# Shaping a minibinder against an Hpt domain

The target is an Hpt domain-containing protein from Desulfovibrionaceae.

Target sequence: MTLLEAMRDAGVDVAETLRRFSGNEALLERFMRAFPQDETFSALSAAVDGARYDEAGRLAHTLKGIAGNLGFQRLQERCADLVSAARETRPADVTAIFDDVAAEHRLLLALLEQAD

Starting binder sequence: DREVREEILEIVEEVIELLERNGKHSEEYIEFVSLMISFIKREEEREAESESEEEAEYDLESALSFVAFMARFFADEVENQ

This is the structural model for those sequences.
Amino acid sequence: MTLLEAMRDAGVDVAETLRRFSGNEALLERFMRAFPQDETFSALSAAVDGARYDEAGRLAHTLKGIAGNLGFQRLQERCADLVSAARETRPADVTAIFDDVAAEHRLLLALLEQAD
Amino acid sequence: DREVREEILEIVEEVIELLERNGKHSEEYIEFVSLMISFIKREEEREAESESEEEAEYDLESALSFVAFMARFFADEVENQ
């Protein structure tokens, strides 16, 4: 099963995502596989652990952009929720929403490890 | 926003300079640069159609985040080949 087939089975709108990549499946796959190497999630985790909620909001905004363009809609939506909570100065919500962000991130990493 | 767009273009220029410095002119690298430019163009078109300036700025910053992500990954690949 190819990575894009696995992503489609997992609910990613591959057709819409692929349009952003001008139909270049190989390039889309390369950036999806690069996603675990990006430091944004670990930095976000550290910011939440350190109660640095303004920084967490900025990092979540970065992660939202990356996730959205790779077609990771559930992760994107949880990041958007975290951005809103940070902007509205709701720290308990930031922490709770980060648990959801971490869960979606973990599912994506597992999917990437199983593909091939 | 003009400032965000300039940041994206600077990232693209850095990638182009890296390619030239390492003698990389393959079709694959040209395709990558073209893809980065297309993300910028797509977001500029979306910005022109946005209902509010705040919404448009938010979308463009998301594109910047992704272009920077692509540029960082791509630069690592070129330097480690």

Every structure here is predicted, and every outcome comes from scoring a predicted interface rather than from measuring binding.

## Around target Arg30 and Phe31

The starting design serves as the current lead, and the first variant adds E28M, E61D and E77I. Binder Glu28 (helix 2) and Glu77 (helix 3) form salt bridges with target Arg30, while binder Glu61 rests against target His61. The variant is inferior by the score and has no reliable predicted pose. Removing both acidic partners of the arginine is a plausible cause.

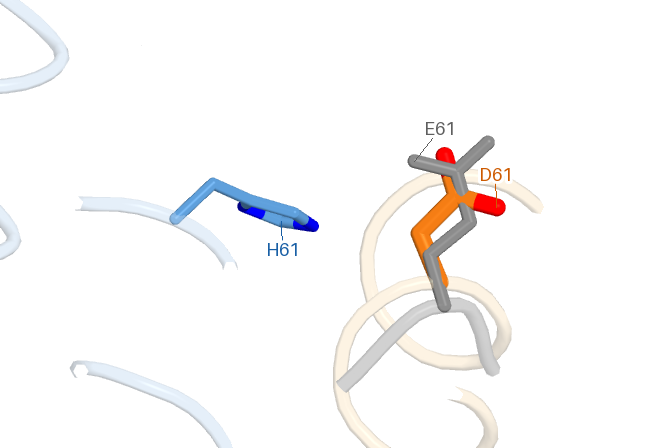
E61D beside target His61, with the old side chain gray, the new one orange and the target blue. Only one of the repeated predictions is pictured each time, with dashes for its possible hydrogen bonds; a bond that most other predictions lack is treated as absent in the text.

Next come M70L and E77D on helix 3, where binder Met70 touches target Phe31 and binder Glu77 pairs with target Arg30. By the score, this variant is far inferior, and its placement is uncertain. Aspartate keeps the charge but may lack the reach, or leucine may fit poorly.

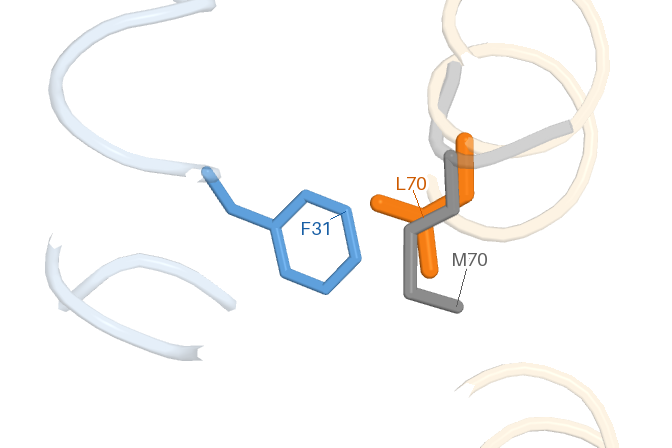
M70L next to target Phe31.

E28D, E31A and E61R replace three binder glutamates, which respectively pair with target Arg30, hydrogen-bond to target Asn24 and touch target His61. The result is inferior by the score. No dependable complex emerges, so a shortened acid, a deleted polar group and a reversed charge all remain possible causes.

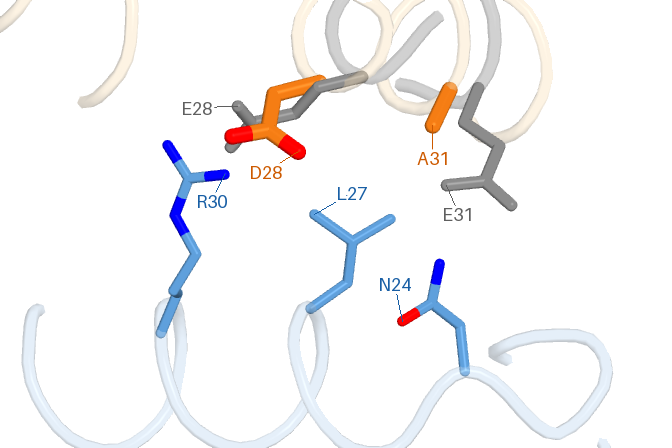
E28D and E31A with target Asn24, Leu27 and Arg30.

Another variant combines E28F, L35M and F73L. Binder Glu28 pairs with target Arg30, binder Leu35 lies against target Phe21 and Leu27, and binder Phe73 covers target Phe31 and Ala34. It proves inferior by the score, leaving the starting design as the current lead. The pose is unresolved, but phenylalanine cannot form a salt bridge, which may contribute.

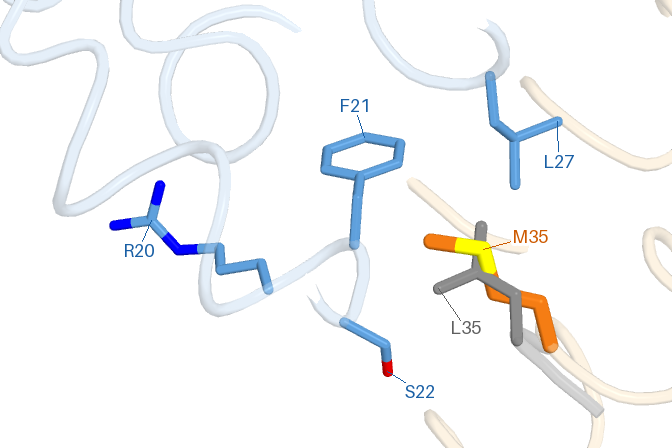
L35M among target Arg20, Phe21, Ser22 and Leu27.

## The polar edges

E31Q alters the binder's hydrogen-bond partner for target Asn24, while D76R replaces a helix 3 aspartate with no lasting target contact. This variant is superior by the score and becomes the current lead. Binder Gln31 makes no steady contact, binder Arg76 reaches target Gln37, and binder Phe69 now also touches target Leu70. The added packing may help, as may shedding negative charge near target Asp38, but neither replacement can be credited alone.

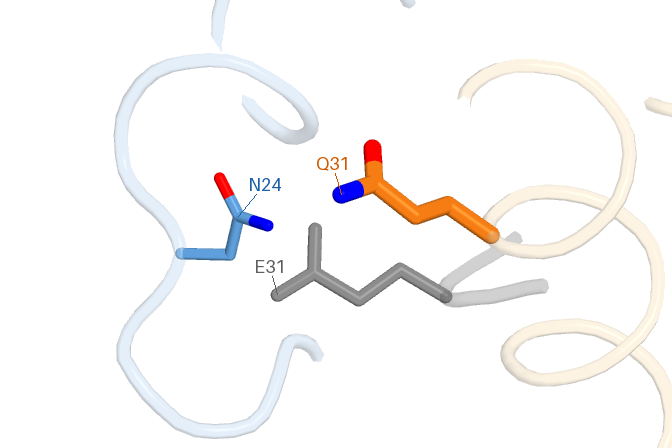
E31Q beside target Asn24.

On helix 2, E28P and R42Q replace a partner of target Arg30 and an arginine that lies against target Arg20 and hydrogen-bonds to its backbone. The pair is far inferior by the score. Binder Pro28 only grazes target Leu27, and binder Gln42 holds no contact. Beyond those losses, proline lacks a backbone amide hydrogen and may disturb the helix.

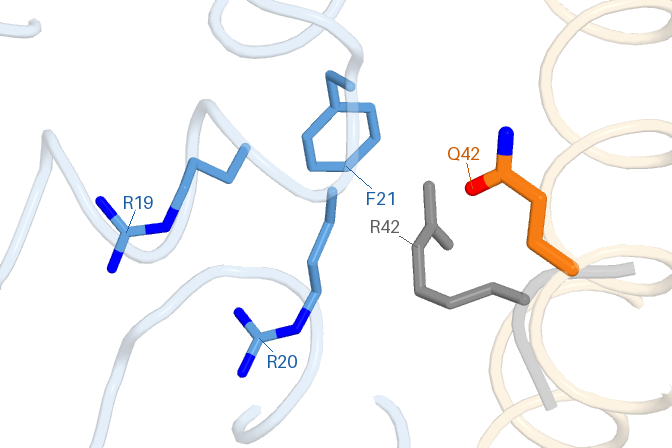
R42Q with target Arg19, Arg20 and Phe21.

## The binder's aromatic face

E28Q neutralizes a partner of target Arg30, and F69H changes a helix 3 ring surrounded by target Phe31, Ala34, Phe35, Asp38, Ile66 and Leu70. This variant is far inferior by the score and cannot be placed with confidence. A polar histidine probably suits this mostly hydrophobic pocket poorly, though the missing charge may also count.

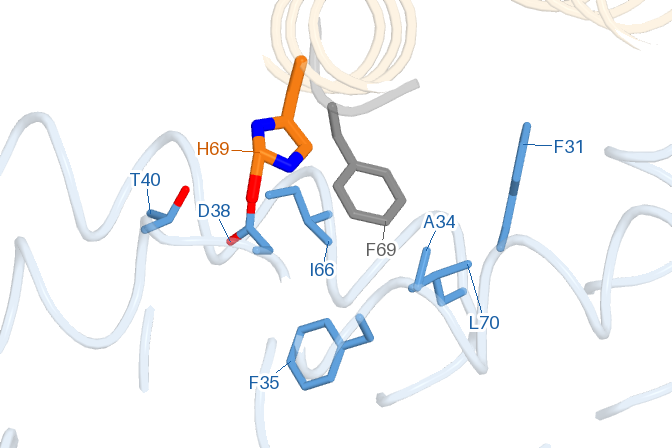
F69H among target Phe31, Ala34, Phe35, Asp38, Ile66 and Leu70.

F39W and A63G act where contact is light: binder Phe39 on helix 2 skims target Arg20 and Asn69, and binder Ala63 on helix 3 skims the same asparagine. The outcome is far inferior by the score, with no trustworthy pose. The old contacts do not explain so large a drop; tryptophan might crowd the site, or glycine might loosen helix 3.

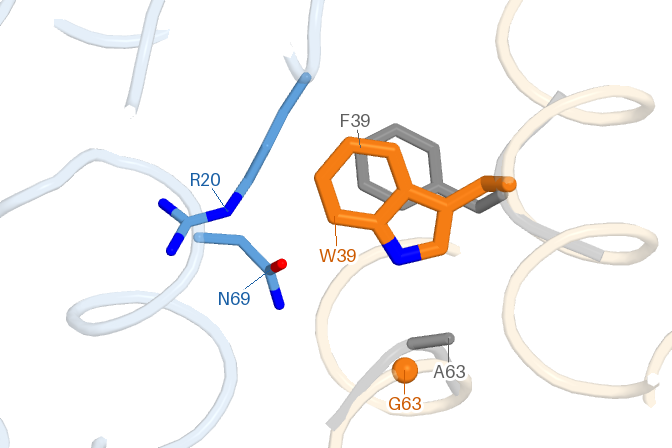
F39W and A63G near target Arg20 and Asn69.

F32V shrinks a helix 2 side chain touching target Leu27, Arg30 and Phe31, and Y58D replaces a helix 3 tyrosine with no steady contact in the current lead. Superior by the score, this variant carries both replacements forward. Binder Val32 touches target Leu27, while binder Asp58 hydrogen-bonds to target His61 and forms a salt bridge with target Lys64. These polar contacts may outweigh the lost packing, including that of binder Ser65 against target Gly65.

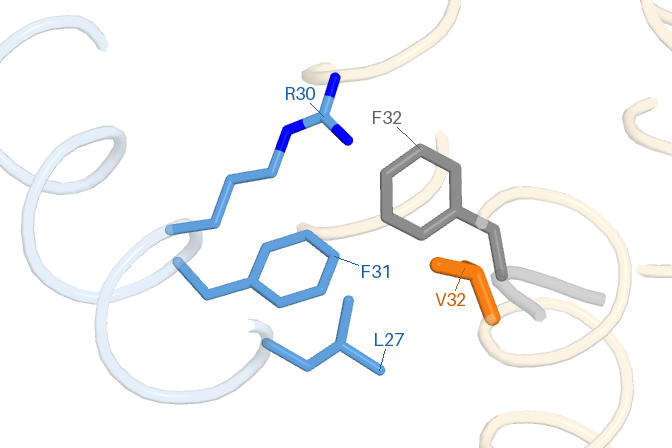
F32V with target Leu27, Arg30 and Phe31.

E28D, F66K and R76S come together. Binder Glu28 pairs with target Arg30, binder Phe66 on helix 3 nestles among target Phe21, Ile66, Asn69 and Leu70, and binder Arg76 brushes target Gln37 and Asp38. By the score the variant is far inferior, and no convincing pose appears. Burying a charged lysine among hydrophobic residues is the likeliest cost, although it is not tested alone.

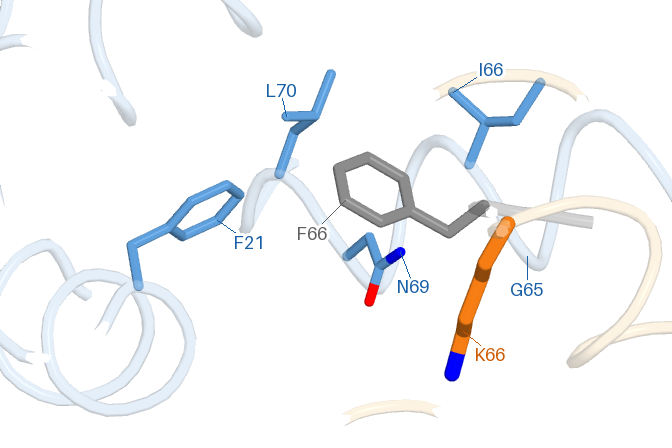
F66K among target Phe21, Gly65, Ile66, Asn69 and Leu70.

E61D, F73H and F74I all fall on helix 3. Binder Glu61 touches and hydrogen-bonds to target His61, binder Phe73 meets target Arg30, Phe31 and Ala34, and binder Phe74 also meets target Phe31. This variant is far superior by the score and takes over as the current lead.

Binder Asp61 still touches target His61, binder His73 keeps target Phe31 and Ala34, and binder Ile74 just grazes target Arg30. Elsewhere, binder Leu35 and Ser65 regain target Leu27 and Gly65 respectively, and binder Ser62 gains a backbone hydrogen bond with target Asn69, though binder Asp58 loses its bond to target His61. Smaller side chains may let the helices settle better, with the credit belonging to the set.

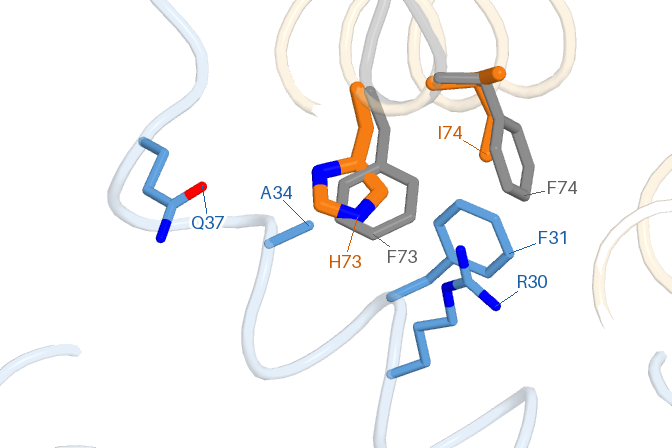
F73H and F74I with target Arg30, Phe31, Ala34 and Gln37.

## Around target Arg20 and Asn69

S38K and S62D replace two binder serines: Ser38 on helix 2 has no steady contact, and Ser62 on helix 3 makes the backbone bond with target Asn69. The variant is about level by the score and is not kept. Binder Lys38 hydrogen-bonds to target Ser22, while binder Asp62 retains the backbone bond, pairs with target Lys64 and touches target Gly65. Binder Arg42, however, now brings its charge near target Arg20, and repulsion may offset the gains.

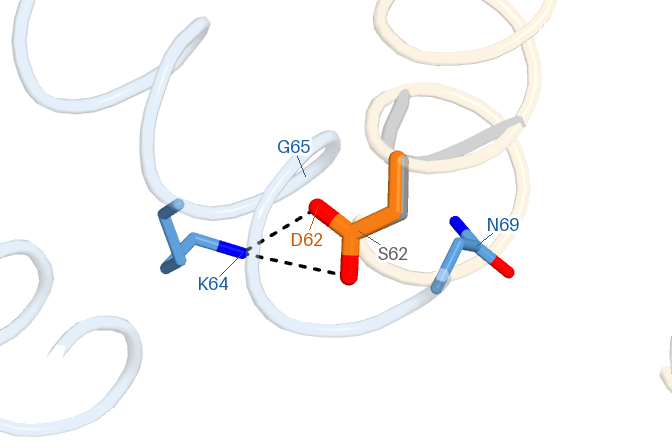
S62D with target Lys64, Gly65 and Asn69.

F39T and S62Y change two binder neighbors of target Asn69, one packing against it and one sharing the backbone bond. Together they are inferior by the score. Binder Thr39 loses contact, binder Tyr62 leans on target Lys64 and Gly65 without the bond, and binder Phe66 parts from target Ile66. The bulky tyrosine may be nudging helix 3 out of position.

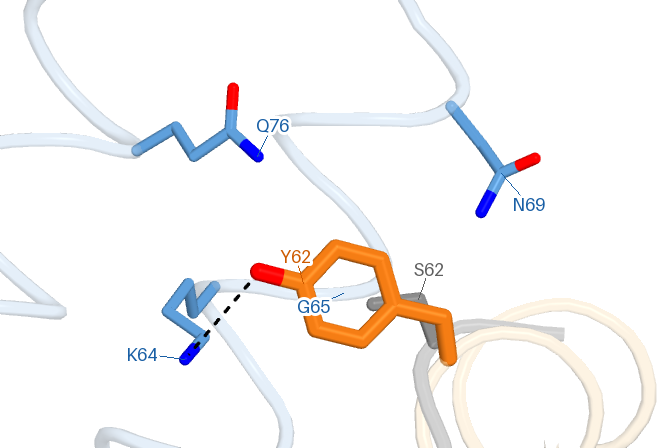
S62Y with target Lys64, Gly65, Asn69 and Gln76.

Y29N and R42G alter helix 2, where binder Tyr29 grazes target Arg30 and binder Arg42 touches and hydrogen-bonds to target Arg20. The score is essentially unchanged, so the current lead stays. Binder Gly42 makes no steady contact, and binder Asn29 hydrogen-bonds to target Arg30 as binder Glu28 loses its salt bridge. One polar partner may substitute for another, and binder Arg42 seems dispensable, which points toward proline in the earlier E28P and R42Q pair.

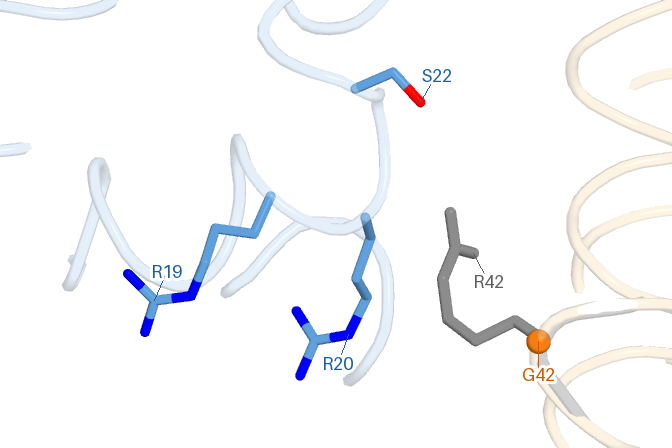
R42G near target Arg19, Arg20 and Ser22.

F39Y and F66Y each add a hydroxyl to a binder ring. Both rings touch target Asn69, and the second also meets target Phe21, Ile66 and Leu70. This variant is far inferior by the score. Binder Tyr39 and Gln31 gain hydrogen bonds to target Asn69 and Asn24 respectively, but binder Tyr66 loses target Ile66. Binder Ser62, Ser65 and Arg72 also lose their respective links to target Asn69, Gly65 and Thr40, suggesting that a hydroxyl in the pocket displaces helix 3.

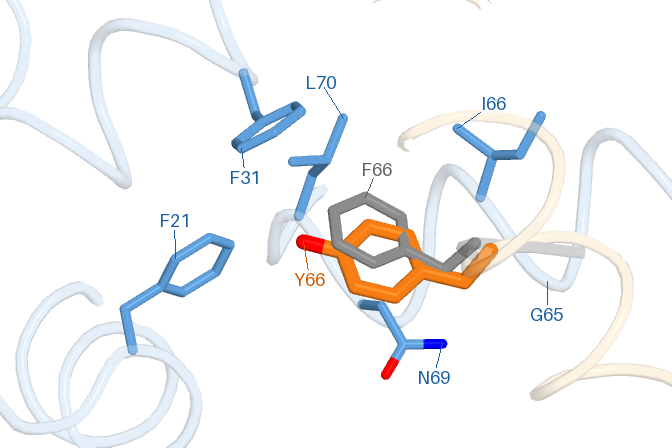
F66Y among target Phe21, Phe31, Gly65, Ile66, Asn69 and Leu70.

## Helix 3 over target Phe31

M70I and H73R replace binder residues that both touch target Phe31, the histidine also meeting target Ala34. The variant is comparable by the score and is not adopted. Those contacts persist, and binder Arg73 adds a hydrogen bond to target Gln37. This patch appears to accept several shapes as long as it stays covered.

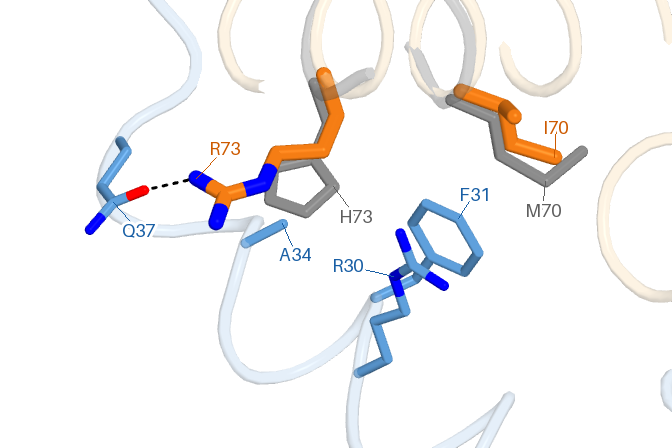
H73R and M70I with target Arg30, Phe31, Ala34 and Gln37.

## The interface as a whole

The best design carries E31Q, F32V, Y58D, E61D, F73H, F74I and D76R. It is far superior to the start by the score, and its interface is predicted with confidence.

Final binder sequence: DREVREEILEIVEEVIELLERNGKHSEEYIQVVSLMISFIKREEEREAESESEEEAEDDLDSALSFVAFMARHIAREVENQ

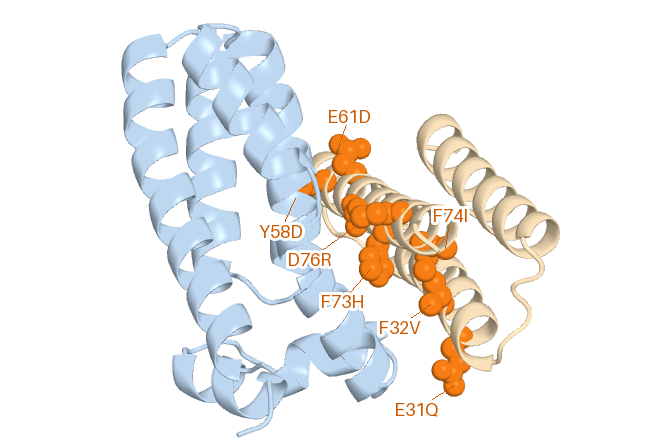
The final complex, with the target pale blue, the binder pale orange and side chains that differ from the start as orange spheres.

The predictions favor a nonpolar center, with binder Phe66 and Phe69 filling the surface formed by target Phe21, Phe31, Phe35, Ile66 and Leu70, supported by binder Val32, Leu35, Phe39 and Met70. Around it they favor complementary charges: binder Glu28 and Glu77 for target Arg30, binder Asp58 for target Lys64, and binder Arg72 for target Asp38, with binder Arg76 reaching target Gln37.

Modest bulk appears to suit binder positions 61, 62 and 74, while position 73 accepts histidine or arginine. Although every replacement is tested alongside others, the predictions argue against polar or charged groups at binder positions 66 and 69, a large ring at 62, proline at 28, and stripping target Arg30 of its partners. An extra hydrogen bond seems to count for less than keeping the central rings seated.